Editing an antibody Fv against a putative GNAT family acetyltransferase

The starting design is an antibody Fv that sits against a putative GNAT family acetyltransferase from Pseudomonadota, with heavy chain (HC) and light chain (LC) loops gathered around a largely basic stretch of helix. All structures and outcomes here are computed predictions, and no binding has been measured.

Target: MILHTPRLTLTPCTPQDCPDFVALEQDPDVMRYLNGGKPVDRATADPDADFLMPDGTEPHVWTARRHDGAFVGWFCLWPNEDGSAELGYRLKRTEWGQGLACEGAKVLVSWGFEKAGYERITACTSVENTGSRRVVEKVGMTHMRTENGEAWYQITQL

Starting design: VH: EVQLQQSGAELVRAGSSVKMSCKASGYTSTDSDFNWVKQRPGQGLEWIGYIDDTEGFTKYNEKFKGKTTLTVDKSSSTAYMQLRSLTSEDSAVYFCARTNFIEYHPILEYWGQGTTLTVSS VL: DIQMTQTTSSLSASLGDRVTISCRASQDIFGFLNWYQQKPDGTVSLLIYYSSKLSSGVPSRFSGSGSGTDYSLTISNLEQEDIATYFCQQGLFLPYTFGGGTKLEIK

The predicted pose of the binder on its target:
């Protein structure tokens, strides 16, 4: 399913996106709250780590591009065991501060409710990651709990 | 330097609506918010909500959801707050404040002078 | 909602005194604590952000400290212009919430 926003096109990821996904992992600002704030070496990283970038084969990941084709980042909506889904995203540092994370997340949340049939969508981020907290707040999520320095948010279908 | 100019004092009848404004001037960063804060006489400060001046996203304190509507005119850098179904409990000074992000911390750094609302029966 | 408590609603002190105003959050706010000054004419301005950092133009006699749930604002060498009400505010989670305020008066 291809999703459109005023400035973005979200397309199901493909293996051709992998070099761009790996490049995100090399930016210490992008990884600030992941992997101990360090760039990822995929040869030595834990293959089960939640923060690992998709390799383009994942069924729940969308590659985000500007309408001219420029890579912006990725968004995901991962199914949880309880029937909810978890929102995630990661954008290039040069694309921050323009509302693009919220723009893409909002269309994906709407799709999750209207087409994928989820009744509840969650997100988790470091308490100290103010940028991520602002995105989920503007998407309409409510803070539910804080555990071990991680803030958990949710939004429910009305 | 950012400056916030709010509209003048209002005297209105209970049951009516009022719309007040907050105009920003000076240098501002992108992706910022207009916040609104209520202060009843002799009392503390209460956050009402904010509106993002890039996408128009709003967040309301649940206590004020249904009482208030926030809008923004990006071309004039002016935020508006409408209060409806006014009662004496709505008599207060209403401040607007603009968020600045300093080292990723959202700070209500710039404040308007306040708009006094008096609701008469 | 995170409740912010300033147990002292008013304080009287003499010029030159050192005054400390306390603020407590109902849960850990991870240093996301701001202090505001409201002058008698109603003007509100930022003094301290992120628990201890001075806003631009604020005199160095103002300082903030604290962590977790407990925070304080200290004014050293109290001056006449410091007559105001001081509010703490948490900026971690919505809704943003303020303490009840501490009114400072000069004897």
């Amino acid at each position: 399913m291809i999703l459109h926003t005023p400035r973005l096109t979200l397309t199901p990821c493909t293996p051709q996106d992998c070099p761009d996904f790996v490049a995100l992992e090399q930016d210490p600002d992008v990884m600030r709250y992941l992997n101990g704030g360090k760039p990822v070496d995929r040869a030595t990283a834990d293959p089960d780590a939640d923060f690992l970038m998709p390799d383009g084969t994942e069924p729940h990941v969308w590659t985000a591009r500007r309408h001219d084709g420029a890579f912006v980042g990725w968004f995901c909506l991962w199914p949880n065991e309880d029937g909810s889904a978890e929102l995630g995203y990661r954008l290039k540092r040069t694309e921050w501060g323009q509302g693009l994370a919220c723009e893409g997340a909002k269309v994906l949340v709407s799709w999750g409710f209207e087409k994928a049939g989820y009744e509840r969508i969650t997100a988790c981020t470091s308490v100290e990651n103010t940028g991520s907290r602002r995105v989920v707040e503007k998407v309409g999520m409510t803070h539910m709990r804080t555990e071990n320095g991680e803030a958990w948010y949710q939004i429910t279908q009305l | 330097e950012v400056q916030l100019q709010q509209s003048g004092a209002e005297l209105v009848r209970a049951g009516s609506s009022v719309k007040m404004s907050c105009k920003a001037s000076g240098y501002t960063s992108t992706d910022s918010d207009f916040n609104w804060v209520k202060q009843r006489p002799g009392q503390g400060l209460e956050w009402i909500g904010y509106i993002d001046d890039t996408e128009g996203f709003t967040k309301y304190n649940e206590k004020f959801k249904g009482k208030t509507t926030l809008t923004v005119d990006k071309s004039s850098s002016t935020a508006y707050m409408q209060l409806r179904s006014l009662t004496s409990e709505d008599s207060a000074v209403y401040f607007c404040a603009r968020t600045n992000f300093i080292e990723y911390h959202p700070i209500l750094e710039y404040w308007g002078q306040g708009t006094t609302l008096t609701v008469s029966s | 909602d995170i409740q912010m408590t300033q147990t002292t609603s008013s304080l009287s002190a003499s010029l030159g005194d050192r005054v400390t105003i306390s603020c407590r959050a109902s849960q850990d706010i991870f240093g996301f604590l701001n202090w505001y000054q409201q002058k008698p004419d109603g003007t509100v301005s930022l003094l301290i952000y992120y628990s201890s950092k001075l806003s631009s133009g604020v005199p160095s006699r103002f300082s903030g400290s604290g962590s977790g749930t407990d925070y304080s604002l200290t004014i050293s060498n109290l001056e006449q212009e410091d007559i105001a009400t001081y509010f703490c505010q948490q900026g971690l989670f919505l809704p943003y919430t303020f303490g009840g305020g501490t009114k400072l008066e000069i004897k």

Numbering is sequential along each chain, and residues without an HC or LC label belong to the target. HC Asp31, HC Asp33 and HC Asp52 form salt bridges with Lys138, and HC Asp33 also pairs with Arg134. HC Phe101 lies against Arg134, while the LC offers mostly hydrophobic side chains around Val127.

The first mutant combines HC Y104H and LC F93D. The tyrosine touches Arg32 and has a backbone hydrogen bond with Thr130; the phenylalanine touches His143 and Ala151. The mutant is predicted to bind better, and both edits are kept. In a shifted pose, HC His104 meets Trp96 and bonds backbone to backbone with Gly131, while LC Asp93 forms a salt bridge with Arg133. The smaller ring, the added charge pair or both may help.

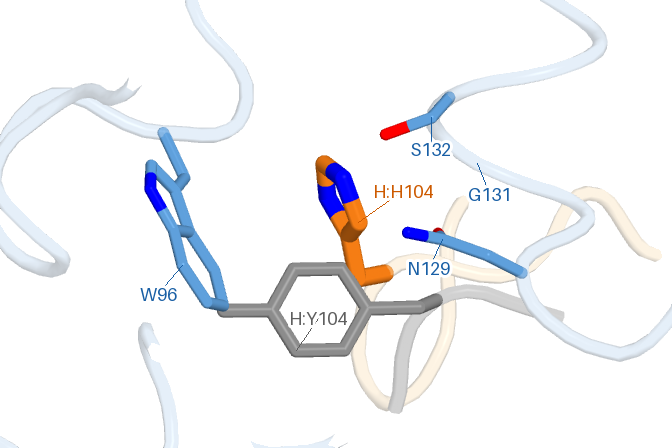
HC Y104H near Trp96 and Gly131, with the old binder laid onto the new pose (old side chain gray, new orange, target residues blue). Here and below, any dashes link polar atoms that lie close in one sampled model; some don't hold up in repeat predictions, and the text doesn't count them.

Next, HC D33Y and HC Y50R replace an aspartate paired with Arg134 and Lys138 and a tyrosine resting against both. This mutant comes out far behind in the prediction and cannot be placed reliably. Removing an acid and adding a base probably makes the site inhospitable to these positive side chains.

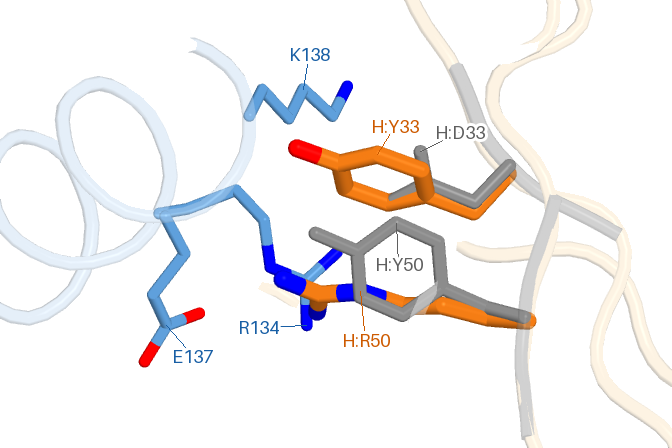
HC D33Y and HC Y50R laid onto the earlier pose, near Arg134, Glu137 and Lys138.

HC H104F changes the histidine at Trp96 and Gly131, and LC F30Y adds a hydroxyl to the ring beside Val127 and Glu128. The pair is predicted to be tolerated, with essentially no change, and is not adopted. HC Phe104 loses the Gly131 bond but touches Arg93 and Trp96, possibly an even trade. LC Tyr30 keeps the same neighbors.

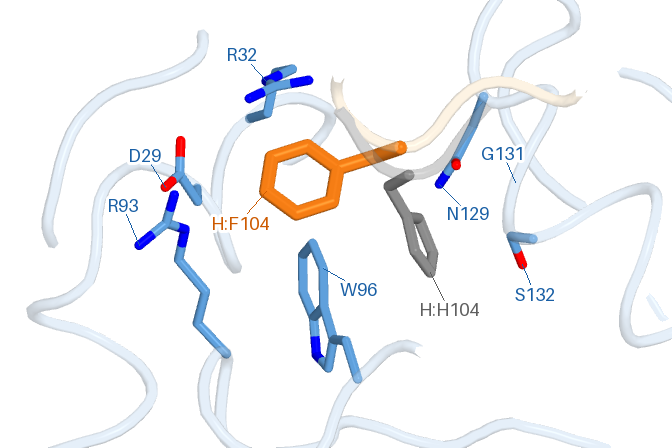
HC H104F near Arg93, Trp96 and Gly131.

HC D31E lengthens an acid that touches Gln98 and Gly99 and pairs with Lys138, while LC L94P replaces a leucine against Glu137. Predicted binding is far worse. HC Glu31 keeps the salt bridge, but LC Pro94 only grazes Glu137, and HC His105 loses its hydrogen bond to Thr130. The longer acid or the rigid proline may unsettle neighboring loops.

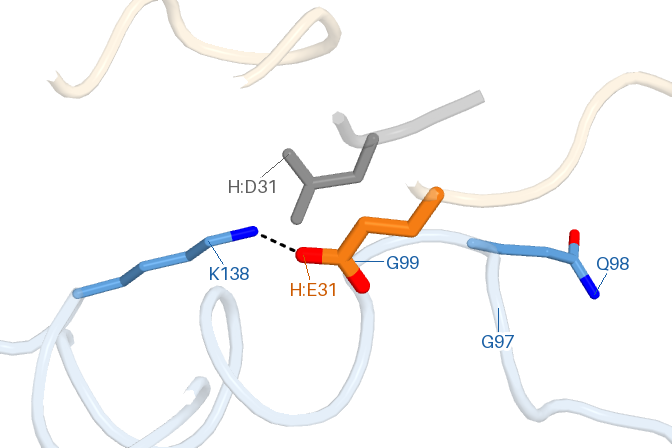
HC D31E near Gly97, Gln98, Gly99 and Lys138.

In the following mutant, HC F57L replaces a ring touching Glu137, Lys138 and Gly140, and HC H104Q replaces the histidine at Trp96 and Gly131. It comes out ahead in the prediction and becomes the best design so far. HC Leu57 retains Lys138 and Gly140, and HC Gln104 retains Trp96 and the Gly131 bond. HC Ser32 gains a backbone hydrogen bond to Lys138, and HC Asp33 now lies against that lysine, suggesting a snugger fit around it.

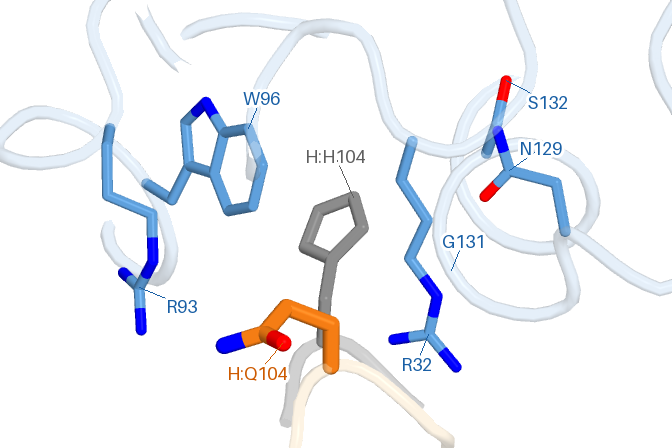
HC H104Q near Arg32, Trp96 and Gly131.

HC E55I replaces the salt-bridge partner of Lys106, and LC F30E replaces the ring on Val127 and Glu128. Together they are predicted to be severely damaging, and no dependable binding mode emerges. Loss of the charge pair and repulsion from Glu128 are both plausible causes.

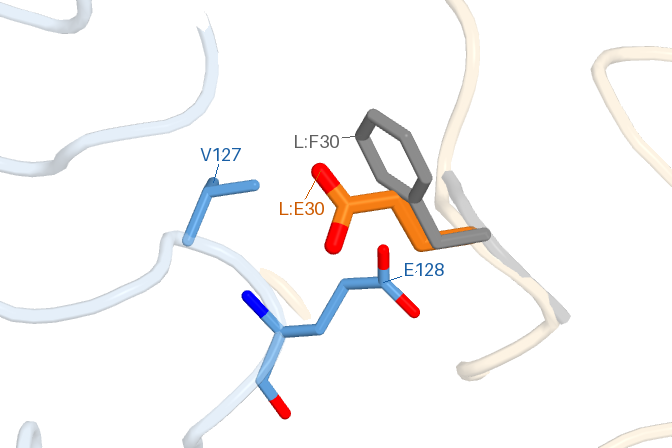
LC F30E laid onto the earlier pose, near Val127 and Glu128.

HC E55F changes the same partner of Lys106, alongside HC P106E at a proline touching Thr130 and Arg134. The mutant is predicted to bind far worse. The pose shifts, with HC Phe55 against Cys102, Glu103 and Lys106, and HC Glu106 hydrogen bonded to Thr130. These contacts apparently cannot repay the lost salt bridge, the lost proline packing and a looser hold on Lys138.

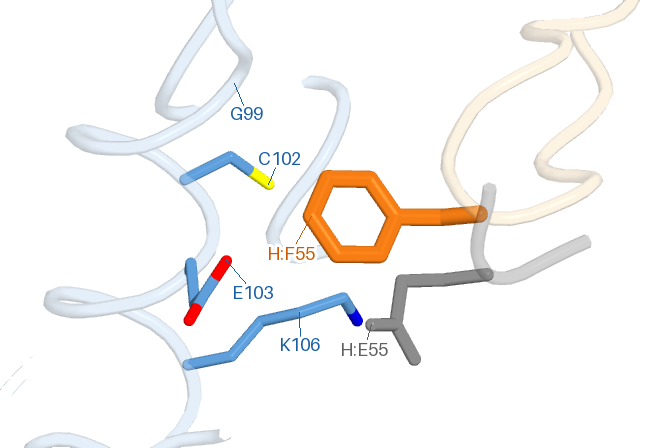
HC E55F near Cys102, Glu103 and Lys106.

HC Y50Q replaces a tyrosine that touches Arg134 and Lys138 and hydrogen bonds to Glu137; LC G91T replaces a glycine just reaching Thr130. This pair falls far behind in the prediction, with no convincing placement. The ring may be needed against the helix, or threonine may crowd its loop.

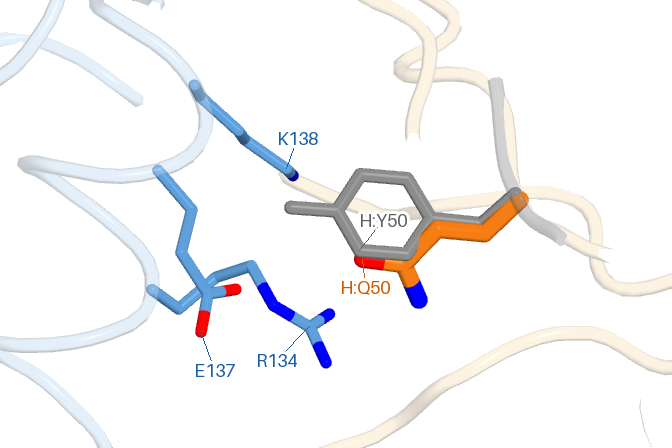
HC Y50Q laid onto the earlier pose, near Arg134, Glu137 and Lys138.

HC D31S and HC S32R alter neighbors that hold Lys138 by a salt bridge and a backbone hydrogen bond, respectively. They are predicted to be highly damaging, leaving the pose uncertain. A more positive loop probably suits the lysine poorly.

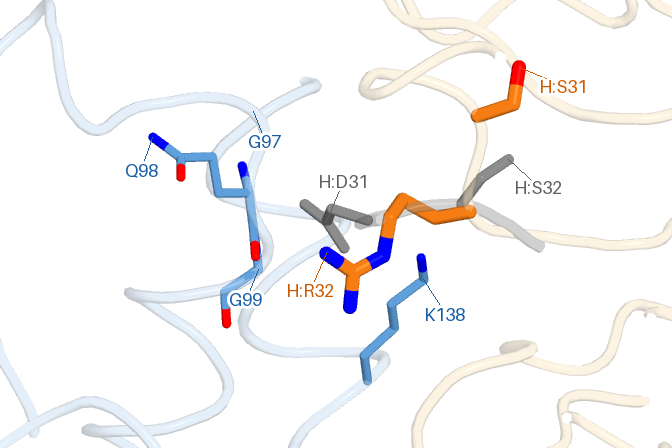
HC D31S and HC S32R laid onto the earlier pose, near Gln98, Gly99 and Lys138.

HC D31G and LC D93Q replace the acids paired with Lys138 and Arg133, respectively. The mutant is predicted to bind much worse, and its position on the target is unresolved. Giving up both salt bridges is a likely reason, though glycine may also loosen the loop.

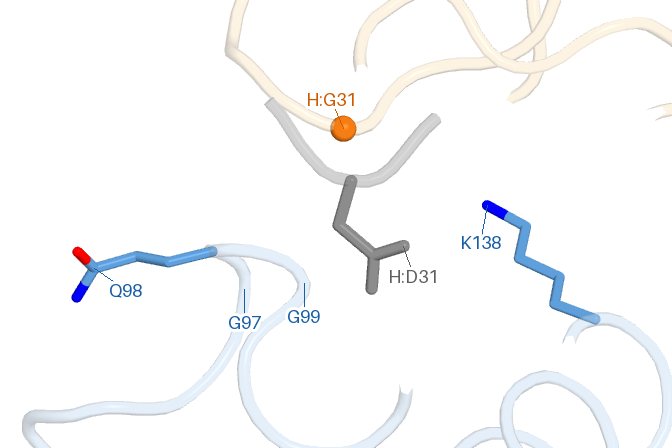
HC D31G near Gln98, Gly99 and Lys138.

HC S29F enlarges a serine that brushes Gly97, and LC F32N replaces a ring against Glu128 and Thr130. The combination is predicted to be advantageous and is carried forward. HC Phe29 has no consistent target contact, and LC Asn32 only skims Thr130, so the contacts do not explain the gain.

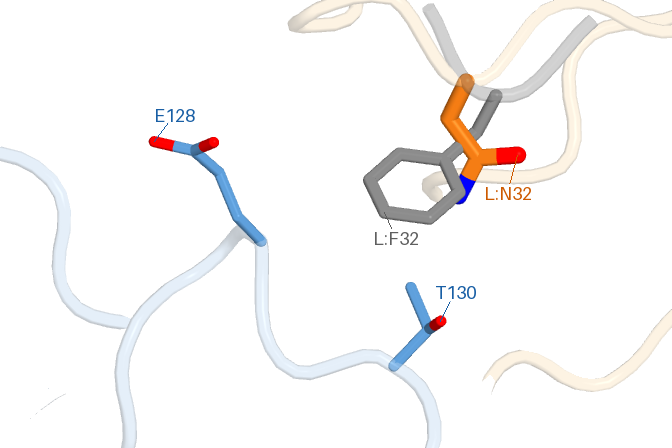
LC F32N near Glu128 and Thr130.

HC T30Y changes a threonine lightly touching Gly97 and Gln98. It comes with HC Q104H, where the glutamine now hydrogen bonds to Arg32 as well as contacting Trp96 and Gly131. The mutant is predicted to bind worse than the best design so far. HC Tyr30 reaches Arg7, and HC His104 bonds to Asn129 in place of Arg32. That exchange or the tyrosine's bulk could be responsible.

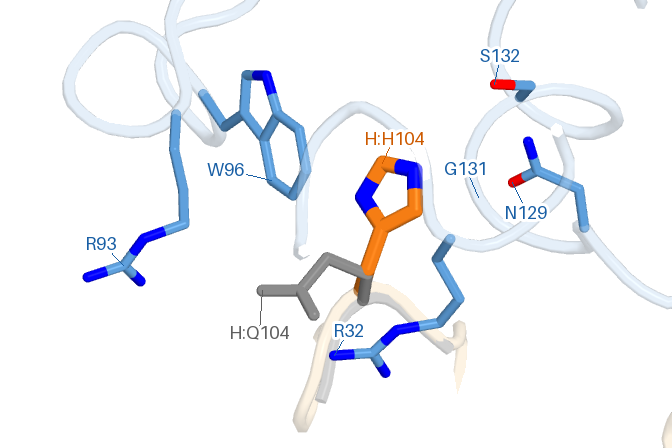
HC Q104H near Arg32, Trp96, Asn129 and Gly131.

HC Q104H next replaces the same Arg32 partner together with LC L94E, at a leucine in marginal contact with Glu137. The prediction puts this mutant far behind. The histidine again bonds to Asn129, while LC Glu94 brings negative charge close to Glu137. Repulsion there may explain why contacts with Lys138 and Met141 are also lost.

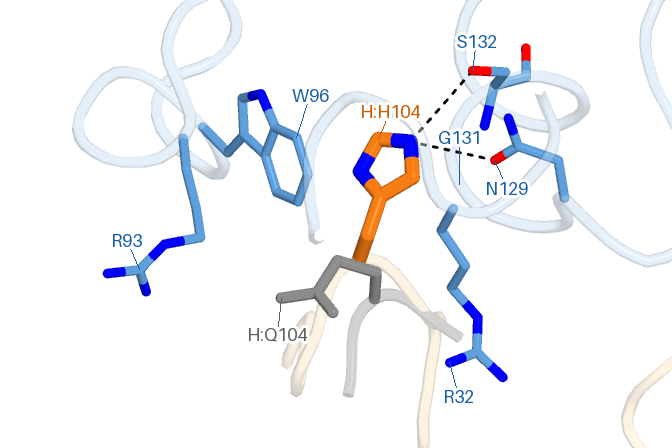
HC Q104H with Arg32, Trp96 and Asn129 nearby.

Another mutant joins HC E55F and HC Q104H, changing the partners of Lys106 and Arg32. It is predicted to bind far worse. HC Phe55 lies against Cys102, Glu103 and Lys106, and HC His104 touches Arg93 and Trp96 without the Gly131 bond. Every mutant lacking HC Glu55 suffers heavily, which points to its salt bridge, although none changes it alone.

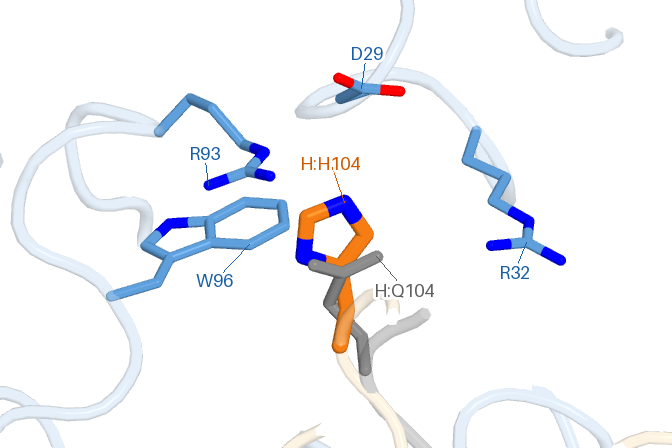
HC Q104H near Asp29, Arg32, Arg93 and Trp96.

HC T30Y, at the threonine bordering Gly97 and Gln98, is then paired with LC Y96W, at a tyrosine hydrogen bonded to Arg134. The edits are predicted to be strongly damaging. HC Tyr30 touches Arg7 and Gln98, but LC Trp96 hardly reaches Arg134, which also loses its contacts with HC Asp33 and HC Tyr50. The larger ring, lacking a hydroxyl, probably disrupts the network around this arginine.

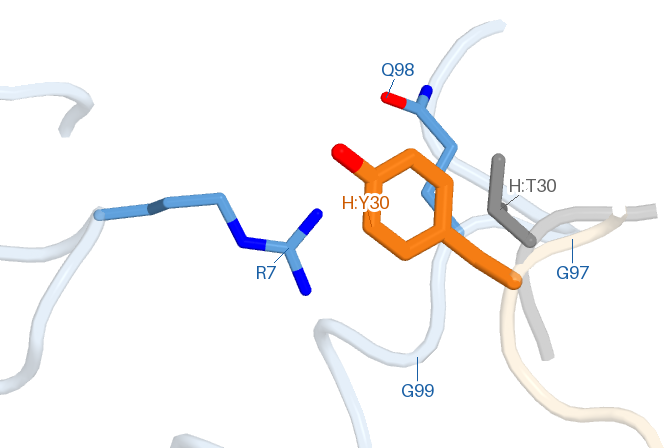
HC T30Y near Arg7, Gly97 and Gln98.

The best design overall carries HC S29F, HC F57L, HC Y104Q, LC F32N and LC F93D. It is predicted to bind far better than the start, with a confidently modelled interface.

Final design: VH: EVQLQQSGAELVRAGSSVKMSCKASGYTFTDSDFNWVKQRPGQGLEWIGYIDDTEGLTKYNEKFKGKTTLTVDKSSSTAYMQLRSLTSEDSAVYFCARTNFIEQHPILEYWGQGTTLTVSS VL: DIQMTQTTSSLSASLGDRVTISCRASQDIFGNLNWYQQKPDGTVSLLIYYSSKLSSGVPSRFSGSGSGTDYSLTISNLEQEDIATYFCQQGLDLPYTFGGGTKLEIK

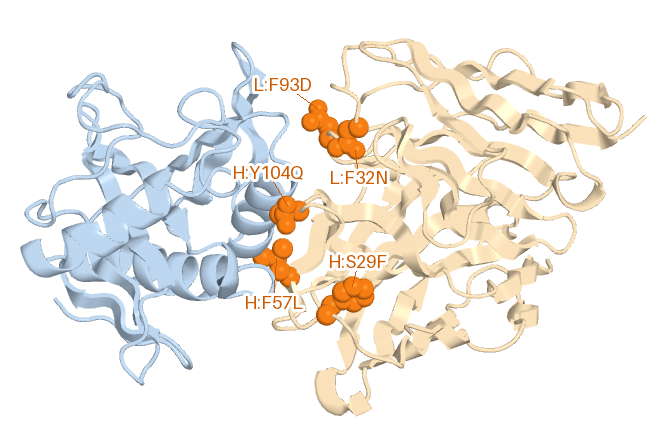
The final complex, with the target pale blue, the binder pale orange and side chains that differ from the start as orange spheres.

The predictions favor a binder that meets this target's basic residues with acids: HC Asp31, HC Asp33 and HC Asp52 around Lys138, HC Glu55 at Lys106, and LC Asp93 at Arg133. Arg134 is held by HC Asp33, a hydrogen bond from LC Tyr96 and the rings of HC Tyr50, HC Phe101 and HC Pro106. Leucine at HC 57 and glutamine at HC 104 do well together, and an aromatic side chain suits LC 30 beside Val127.

Because the edits come in pairs, preferences at single positions remain inferences. With that limit, the predictions argue against removing the paired acids, adding arginine near Lys138, replacing the tyrosines around Arg134, or placing acids at LC 30 and LC 94, where the target presents its own glutamates.